An antibody binding this site on Haemophilus influenzae dihydroneopterin aldolase faces a mixed chemical problem. The surface is largely helical, with aliphatic and aromatic side chains lying among carboxylates, amides and arginines. Covering the greasy parts also takes water away from their polar neighbours, which then need new partners.

The target sequence is: MDRVFIEELTVFAQIGVYDWEQQIKQKLVFDLEMAWDCKQAAETDDVVYCLNYAEVSQAIIDYVESKPFLLIERVAYEVADLLESRYQLQGLKIKLSKPKAVAQARNVGVLIVRGCLK

The starting antibody Fv is: VH: EVQLVQSGAEVKKPGESLKISCKGSGYTFTKYTIGWVRQMPGKGLEWMGDIIPKKSLLTYSEKFKVQVTISADKSISTAYLQWSSLKASDTAMYYCARPGLNPGKPLPGILAYWGQGTLVTVSS VL: DIVMTQTPLSLSVTPGQPASISCRSSQSLQDAYGVNSLHWYLQKPGQSPQLLIYKASKRYSGVPDRFSGSGSGTDFTLKISRVEAEDVGVYYCSQNRFLKITFGQGTKVEIK

Here is the predicted structure of the unmutated complex.
């Protein structure tokens, strides 16, 4: 199945269970794959048939930066729900990373998979 | 065909609570956002916020965030707009609206289907 | 919030003549794809709003071809090539560049 992807989308969010984390913005990184049939856009060379990854990126940034969160699992699930509903997606994968959460690890995060990309 | 049918006109006094409804039919209710738009008498349109009914994900206009509650009951395909304590300044027409589709793709945030409106009058 | 400013606020038109409405946004509505998140609605007297134009220039299904939209960035125009009696009402521009929506203050179009 064709996929539109976004790599290393950076967001600065209020995230974490500790009071001090809620006083600052922390870096979160999204990597996304979204099921999308690219055939019509390719045949017409018309942007109207694209999944607009600029619009998708901005929606993620706006949503995540608009409110506080405790858990990155919650962030990933809500972003998945947002995108599935907004763009009528049949499947998606979201990897959400919190790079500085564990000093001894290069990266930590969650990977969620929805719909036909399971 | 897509339809949004709103509850009837309301006449209320300041301080009373109110919950108005918008029932969606002709489509899969949980797949689309439902938004609410206020129009004060003689004034323009103001977007209040919207809800993704599947998981009750909410986005509010900053102006309305603490003034109203948006909710949905997906079991009966109905969205709600609610006040805990009405003010005279809440007198307005309230519309629900849903995004459109045009050949090939969804049109998020582009309100193609509108309810008939619910007139709310708040006076002593 | 993005402020949308319409001019004129009121327009009186002889039937069959063209009409033009301007909409200016407080910040660019154009994304990295070149798509402008600017839309036009008509609210006829006593009716709910109806979508006319989306993404600056695309006519929604069922909208007559006498309606056209143009512009990019912060400056947009709705044109009616020949105004008919049924075109009377208030025209609103709207933006959804981000998740939140704002409307212009409206332009009332009347027949002389």
């Amino acid at each position: 199945m064709d996929r539109v992807f976004i790599e290393e989308l950076t967001v600065f969010a209020q995230i974490g269970v500790y009071d001090w984390e809620q006083q600052i913005k922390q870096k979160l990184v999204f990597d996304l794959e979204m099921a999308w049939d690219c055939k019509q856009a390719a045949e017409t060379d018309d942007v109207v048939y694209c999944l607009n990854y600029a619009e998708v990126s901005q929606a993620i940034i706006d949503y995540v930066e608009s409110k506080p969160f405790l858990l990155i699992e919650r962030v990933a699930y809500e972003v998945a729900d947002l995108l599935e509903s907004r763009y009528q997606l049949q499947g998606l994968k979201i990897k959400l990373s919190k790079p500085k959460a564990v000093a001894q690890a290069r990266n930590v995060g969650v990977l969620i998979v929805r719909g036909c990309l399971k | 065909e897509v339809q949004l049918v709103q509850s009837g006109a309301e006449v209320k006094k300041p301080g009373e609570s109110l919950k108005i409804s918008c029932k969606g039919s002709g489509y899969t209710f949980t797949k689309y956002t439902i938004g609410w738009v206020r129009q004060m008498p003689g004034k323009g349109l103001e977007w209040m916020g919207d809800i993704i009914p599947k998981k009750s994900l909410l986005t509010y206009s900053e102006k309305f965030k603490v003034q109203v509650t948006i909710s949905a009951d997906k079991s009966i395909s109905t969205a709600y707009l609610q006040w805990s304590s009405l003010k005279a300044s809440d007198t307005a027409m309230y519309y629900c609206a849903r995004p459109g589709l045009n050949p090939g793709k969804p049109l998020p945030g582009i309100l193609a289907y509108w309810g008939q409106g619910t007139l709310v009058t708040v006076s002593s | 919030d993005i402020v949308m400013t319409q001019t004129p606020l009121s327009l009186s038109v002889t039937p069959g003549q063209p009409a033009s409405i301007s909409c200016r946004s407080s910040q660019s509505l154009q994304d990295a794809y070149g798509v402008n998140s600017l839309h036009w609605y008509l609210q006829k007297p006593g009716q709910s709003p109806q979508l006319l134009i989306y993404k600056a220039s695309k006519r929604y299904s069922g909208v007559p071809d006498r309606f056209s939209g143009s512009g990019s960035g912060t400056d947009f125009t709705l044109k009616i090539s020949r105004v008919e009696a049924e075109d009377v009402g208030v025209y609103y521009c709207s933006q959804n560049r981000f998740l939140k929506i704002t409307f212009g203050q409206g332009t009332k179009v009347e027949i002389k």

All structures and binding effects here are computed predictions, not measurements. Antibody residues carry HC or LC for the heavy or light chain and are numbered sequentially along each; residues without a chain label belong to the target. Each mutant is compared with its parent, the best design so far.

Q: What does HC K31S/T33L do in CDR-H1?

A: The pair is predicted to be tolerated, and the parent stays. HC residue 31 loses its hydrogen bond to S85 but keeps the one to Q88, which uses its backbone and so may not need lysine. HC residue 33 remains peripheral, grazing R86 instead of S85.

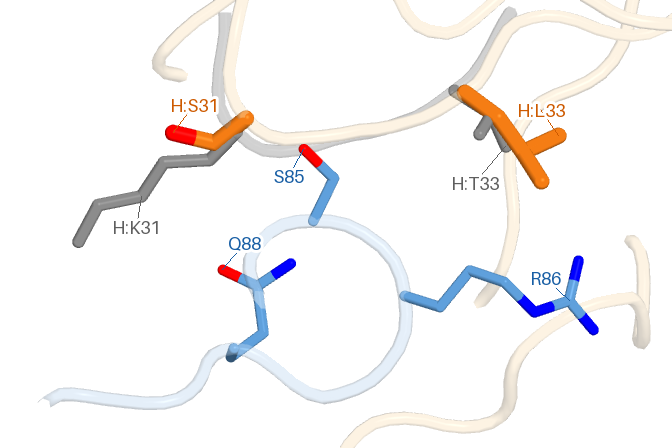
HC K31S/T33L near S85, R86 and Q88, with old side chains gray, new ones orange and target residues blue. These views use one predicted model apiece and draw its polar contacts as dashes; the text goes by what most predictions agree on, which may be fewer bonds.

Q: How does HC K31T with LC D31I fare?

A: It is a predicted loss. In the parent, LC D31 in CDR-L1 hydrogen-bonds to N52 and rests against A54. An isoleucine side chain cannot make that bond, but the mutant cannot be placed reliably on the target, so the cause is uncertain.

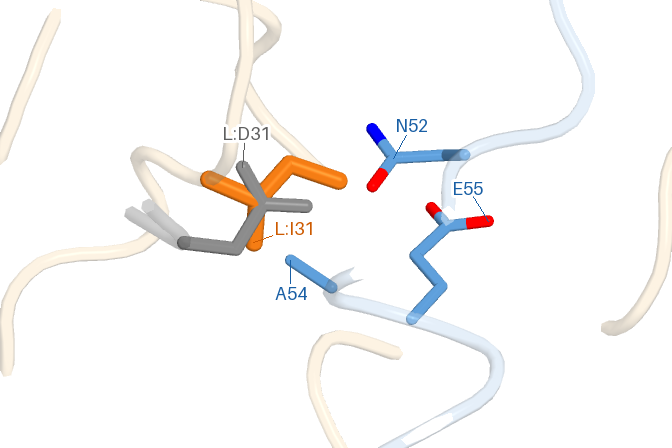
LC D31I with target N52, A54 and E55.

Q: What about HC K105Y/P106M in CDR-H3?

A: This is predicted to be damaging. The tyrosine keeps the lysine's contact with W36 and adds Q88, but the methionine gives up the proline's packing against Y87 and Q88. HC P108 also leaves Y87, suggesting that the rigid proline ring helps shape this loop.

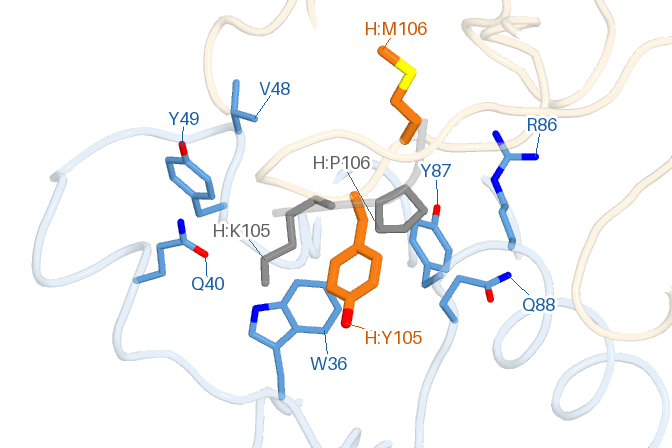
HC K105Y/P106M with target residues including W36, R86, Y87 and Q88.

Q: What follows from LC Y33I/F98H, in CDR-L1 and CDR-L3?

A: A large predicted gain makes this mutant the parent. Where phenylalanine only lies against Q58 and D62, histidine also hydrogen-bonds to both, a plausible benefit of a polar ring on a polar patch. The isoleucine retains N52 and Y53 while releasing V47, and LC K58 gains a salt bridge to D46. Neither mutation can be credited alone.

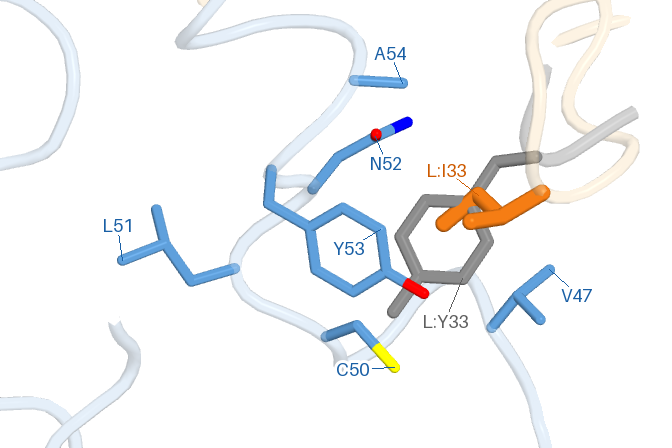
LC Y33I with target residues including V47, N52 and Y53.

Q: Does LC K58Y in CDR-L2 matter?

A: It is predicted to be neutral and is not kept. Tyrosine replaces the salt bridge to D46 with a hydrogen bond and packing, and still touches V48. A positive charge seems optional here.

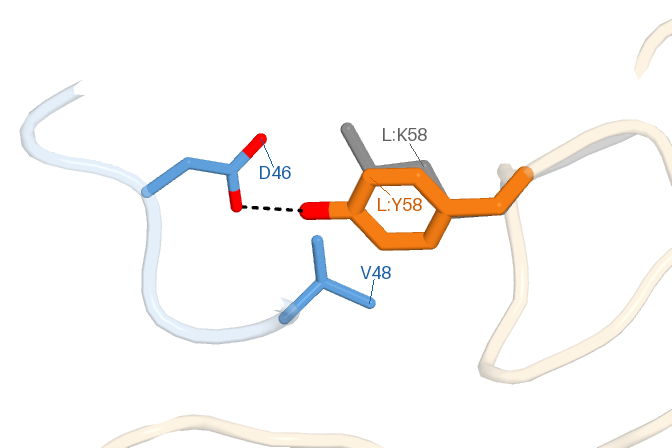
LC K58Y beside target D46 and V48.

Q: What happens with HC L57H and LC D31N?

A: The result is a large predicted loss. HC L57, in CDR-H2, spans Y63, E78, D81 and L82; histidine gains a hydrogen bond to D81 but abandons Y63 and L82. LC N31 preserves the contacts with N52 and A54, so lost hydrophobic packing is the likelier explanation.

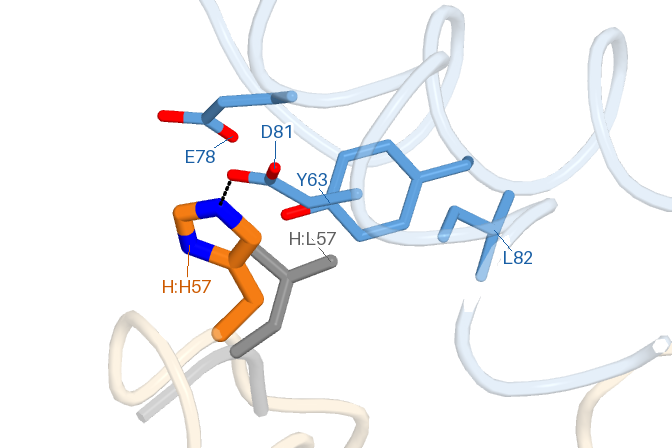
HC L57H among target Y63, E78, D81 and L82.

Q: How does LC I33V/L99E compare?

A: It is predicted to be severely damaging. LC L99, in CDR-L3, nestles against A59, D62, Y63 and R86. Glutamate forms a salt bridge with R86 but loses Y63 and brings negative charge beside D62, which no longer hydrogen-bonds to LC H98. Repulsion probably contributes, although the valine also shifts, from N52 toward A54.

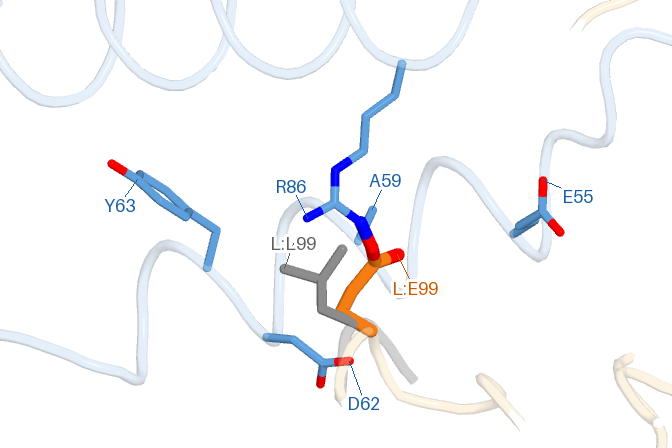
LC L99E with target E55, A59, D62, Y63 and R86.

Q: What does HC I52T do in CDR-H2?

A: Threonine is predicted to be tolerated, leaving the parent in place. It keeps the isoleucine's contact with S85 but not L82, so this particular contact with L82 appears dispensable.

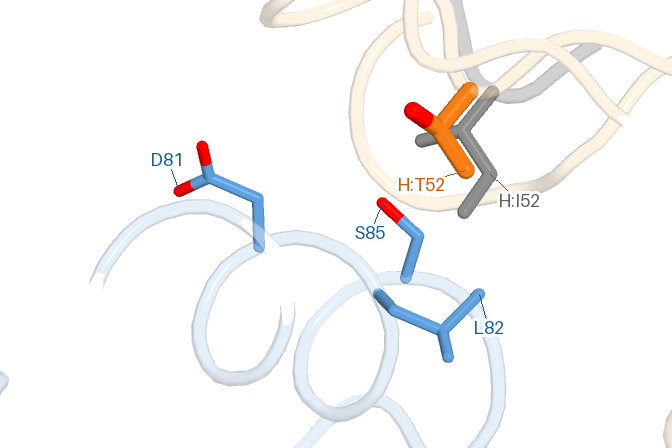
HC I52T near target D81, L82 and S85.

Q: And HC S56G/N102Q?

A: Little change is predicted, and neither mutation is kept. HC residue 56 has no lasting target contact in either form. In CDR-H3, the longer glutamine turns a glancing approach into a hydrogen bond with the V48 backbone, perhaps offset by lost light-chain contacts with D46, V47 and V48.

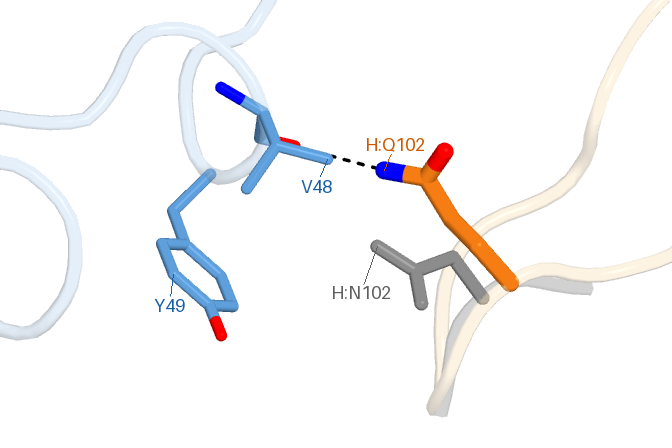
HC N102Q beside target V48 and Y49.

Q: What comes of HC P106F with LC L99H?

A: The predicted loss is large. Histidine hydrogen-bonds to D62 but gives up the leucine's packing against A59, Y63 and R86. Phenylalanine trades W36 for R86, and HC L57 comes away from Y63, D81 and L82. A new polar bond seems a poor exchange for this packing, though either mutation could be responsible.

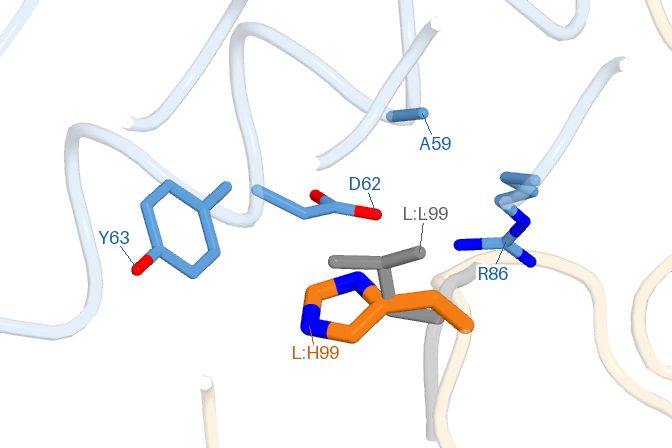
LC L99H among target A59, D62, Y63 and R86.

Q: How does LC R97Y in CDR-L3 fare?

A: It is predicted to be tolerated, without displacing the parent. Tyrosine settles against Q58, which arginine only brushes, while LC K58 loses D46 and V48. The effects may cancel, or each may be small.

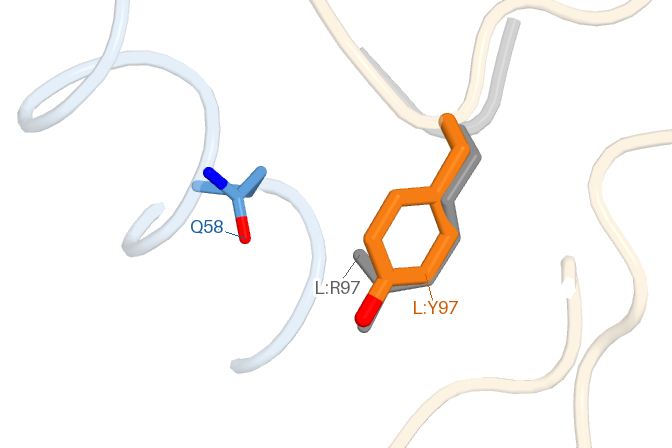
LC R97Y next to target Q58.

Q: What about HC K55R with LC S37N?

A: The prediction is essentially unchanged, so the parent stays. In CDR-H2, arginine adds a salt bridge to the existing contact with D81, but nearby R114 may repel it. LC residue 37 only skims E55 either way.

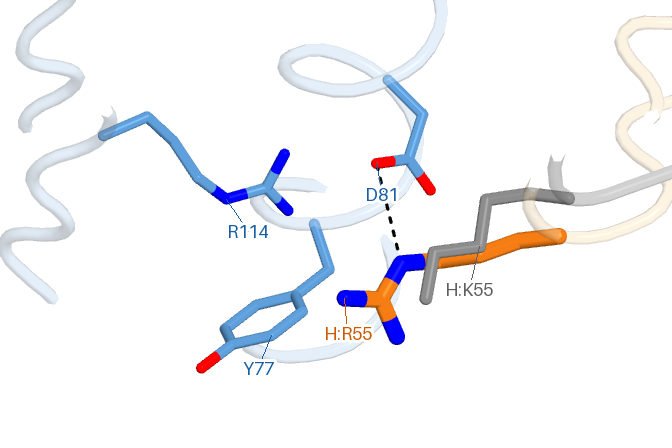
HC K55R with target Y77, D81 and R114.

Q: What is the effect of HC I52N?

A: Asparagine is predicted to be damaging. It replaces packing against L82 and S85 with a hydrogen bond to S85. Since threonine also loses L82 and is tolerated, the difference may lie in the beta-branched shape and S85 packing that threonine shares with isoleucine.

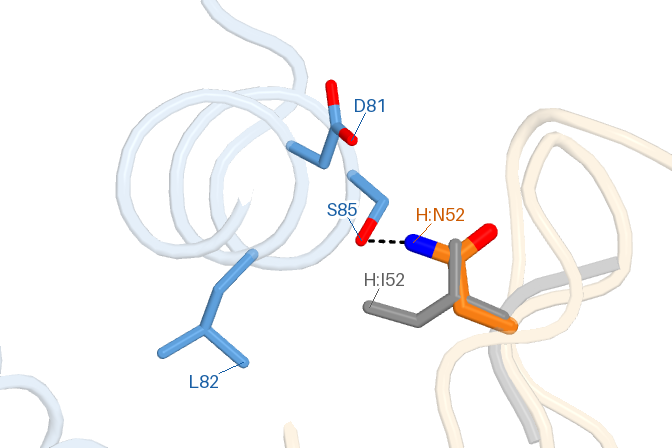
HC I52N near target D81, L82 and S85.

Q: How does HC K55G with LC N96D compare?

A: The pair is predicted to be slightly advantageous and is carried forward. Glycine largely withdraws from D81, while neighbouring HC K54 packs there and forms a salt bridge with E84, despite approaching R114. That rearrangement may help. LC residue 96, in CDR-L3, goes from grazing R86 to sitting near the like-charged E55, which does not explain a gain.

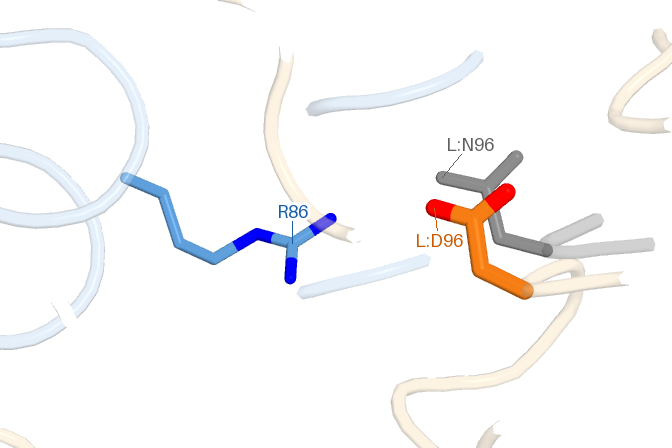
LC N96D with target R86.

Q: What does HC T30Y/P106E do?

A: It gives a predicted loss. In CDR-H1, HC residue 30 loses its backbone hydrogen bond to S85. Glutamate touches Q88 instead of W36 and Y87, aromatic rings that probably suit a nonpolar proline better. New hydrogen bonds elsewhere in CDR-H1 apparently fail to compensate.

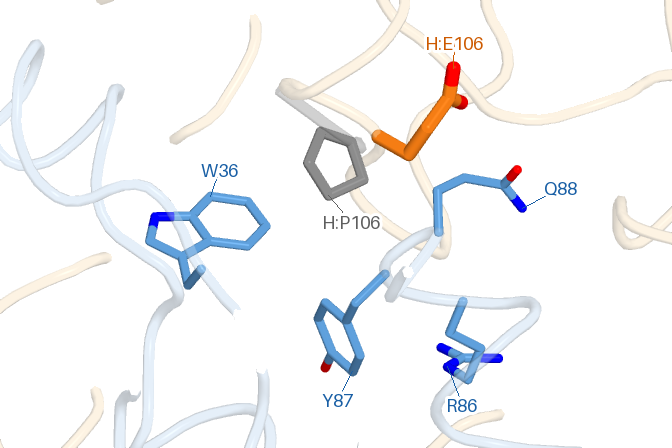
HC P106E with target W36, R86, Y87 and Q88.

Q: And HC K54Y in CDR-H2?

A: This mutation is predicted to be damaging. Tyrosine removes the like charge near R114, but also the salt bridge to E84 and most of the contact with D81. The lysine's attraction to these acids appears to outweigh its repulsion.

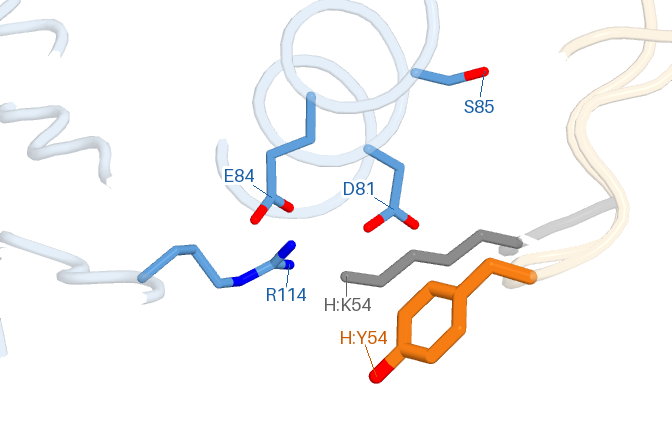
HC K54Y near target D81, E84, S85 and R114.

Q: What happens with HC K105I in CDR-H3?

A: A slight predicted gain makes it the parent. The side chain moves its contact from V48 to Y49. An uncharged, branched hydrocarbon may fit against that ring with a lower cost for shedding water.

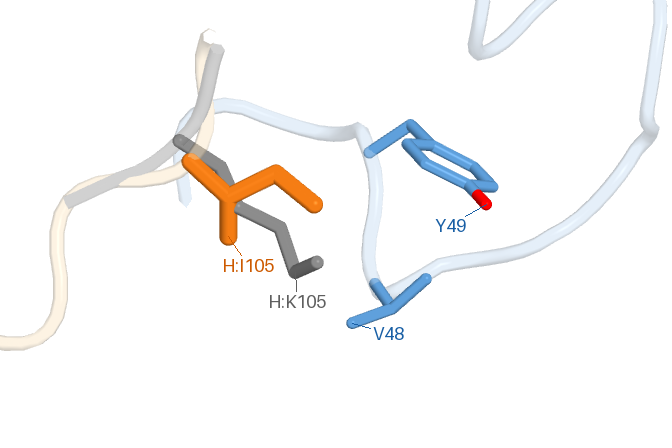
HC K105I beside target V48 and Y49.

Q: How does HC I52E with LC I33L fare?

A: The combination is a predicted loss. Leucine keeps the isoleucine's contacts with V47, N52, Y53 and A54. Glutamate is the likelier cause, since it leaves L82 and puts a carboxylate next to D81.

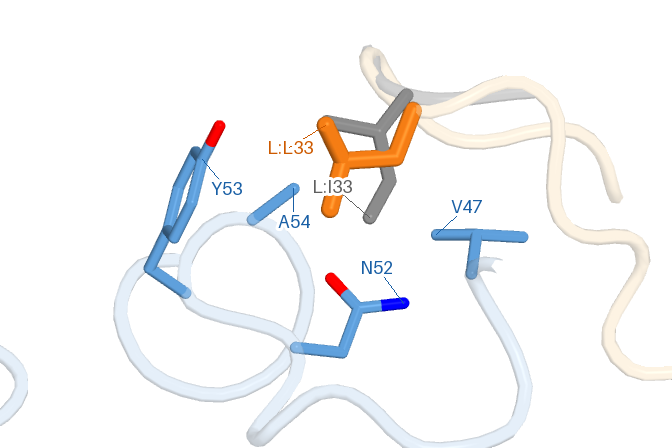
LC I33L with target V47, N52, Y53 and A54.

The best design overall carries HC K55G/K105I and LC Y33I/N96D/F98H. It is a large predicted gain over the start, with a confidently modelled interface.

Its sequence is: VH: EVQLVQSGAEVKKPGESLKISCKGSGYTFTKYTIGWVRQMPGKGLEWMGDIIPKGSLLTYSEKFKVQVTISADKSISTAYLQWSSLKASDTAMYYCARPGLNPGIPLPGILAYWGQGTLVTVSS VL: DIVMTQTPLSLSVTPGQPASISCRSSQSLQDAIGVNSLHWYLQKPGQSPQLLIYKASKRYSGVPDRFSGSGSGTDFTLKISRVEAEDVGVYYCSQDRHLKITFGQGTKVEIK

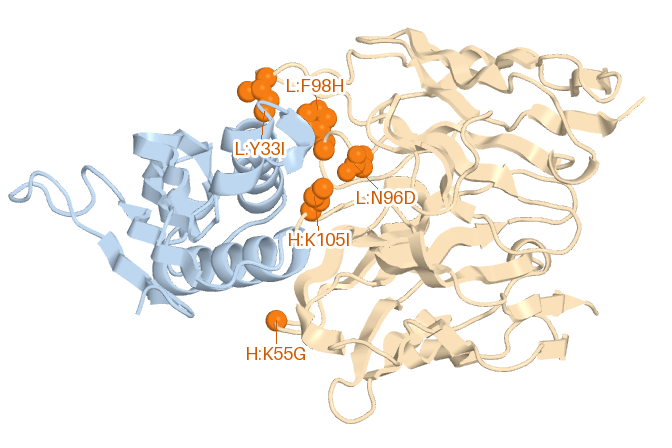
The final complex, with the target pale blue, the antibody pale orange and side chains that differ from the start as orange spheres.

For this target, the predictions favor leucines at HC 57 and LC 99, covering the helical surface around A59, Y63 and L82. Every large predicted loss includes a polar replacement of one of them, though always alongside another mutation. They also favor histidine at LC 98 against Q58 and D62, together with isoleucine at LC 33 against N52 and Y53.

Around these, the preferred residues are a beta-branched side chain at HC 52 by S85, lysine at HC 54 by E84 and, slightly, isoleucine at HC 105 on Y49. HC P106 and HC P108 cover W36, R86 and Y87, and every paired mutant replacing HC P106 is predicted to be damaging. The predictions argue against acids at LC 99 or HC 52, where they face D62 and D81, and against giving up nonpolar packing just to add a hydrogen bond.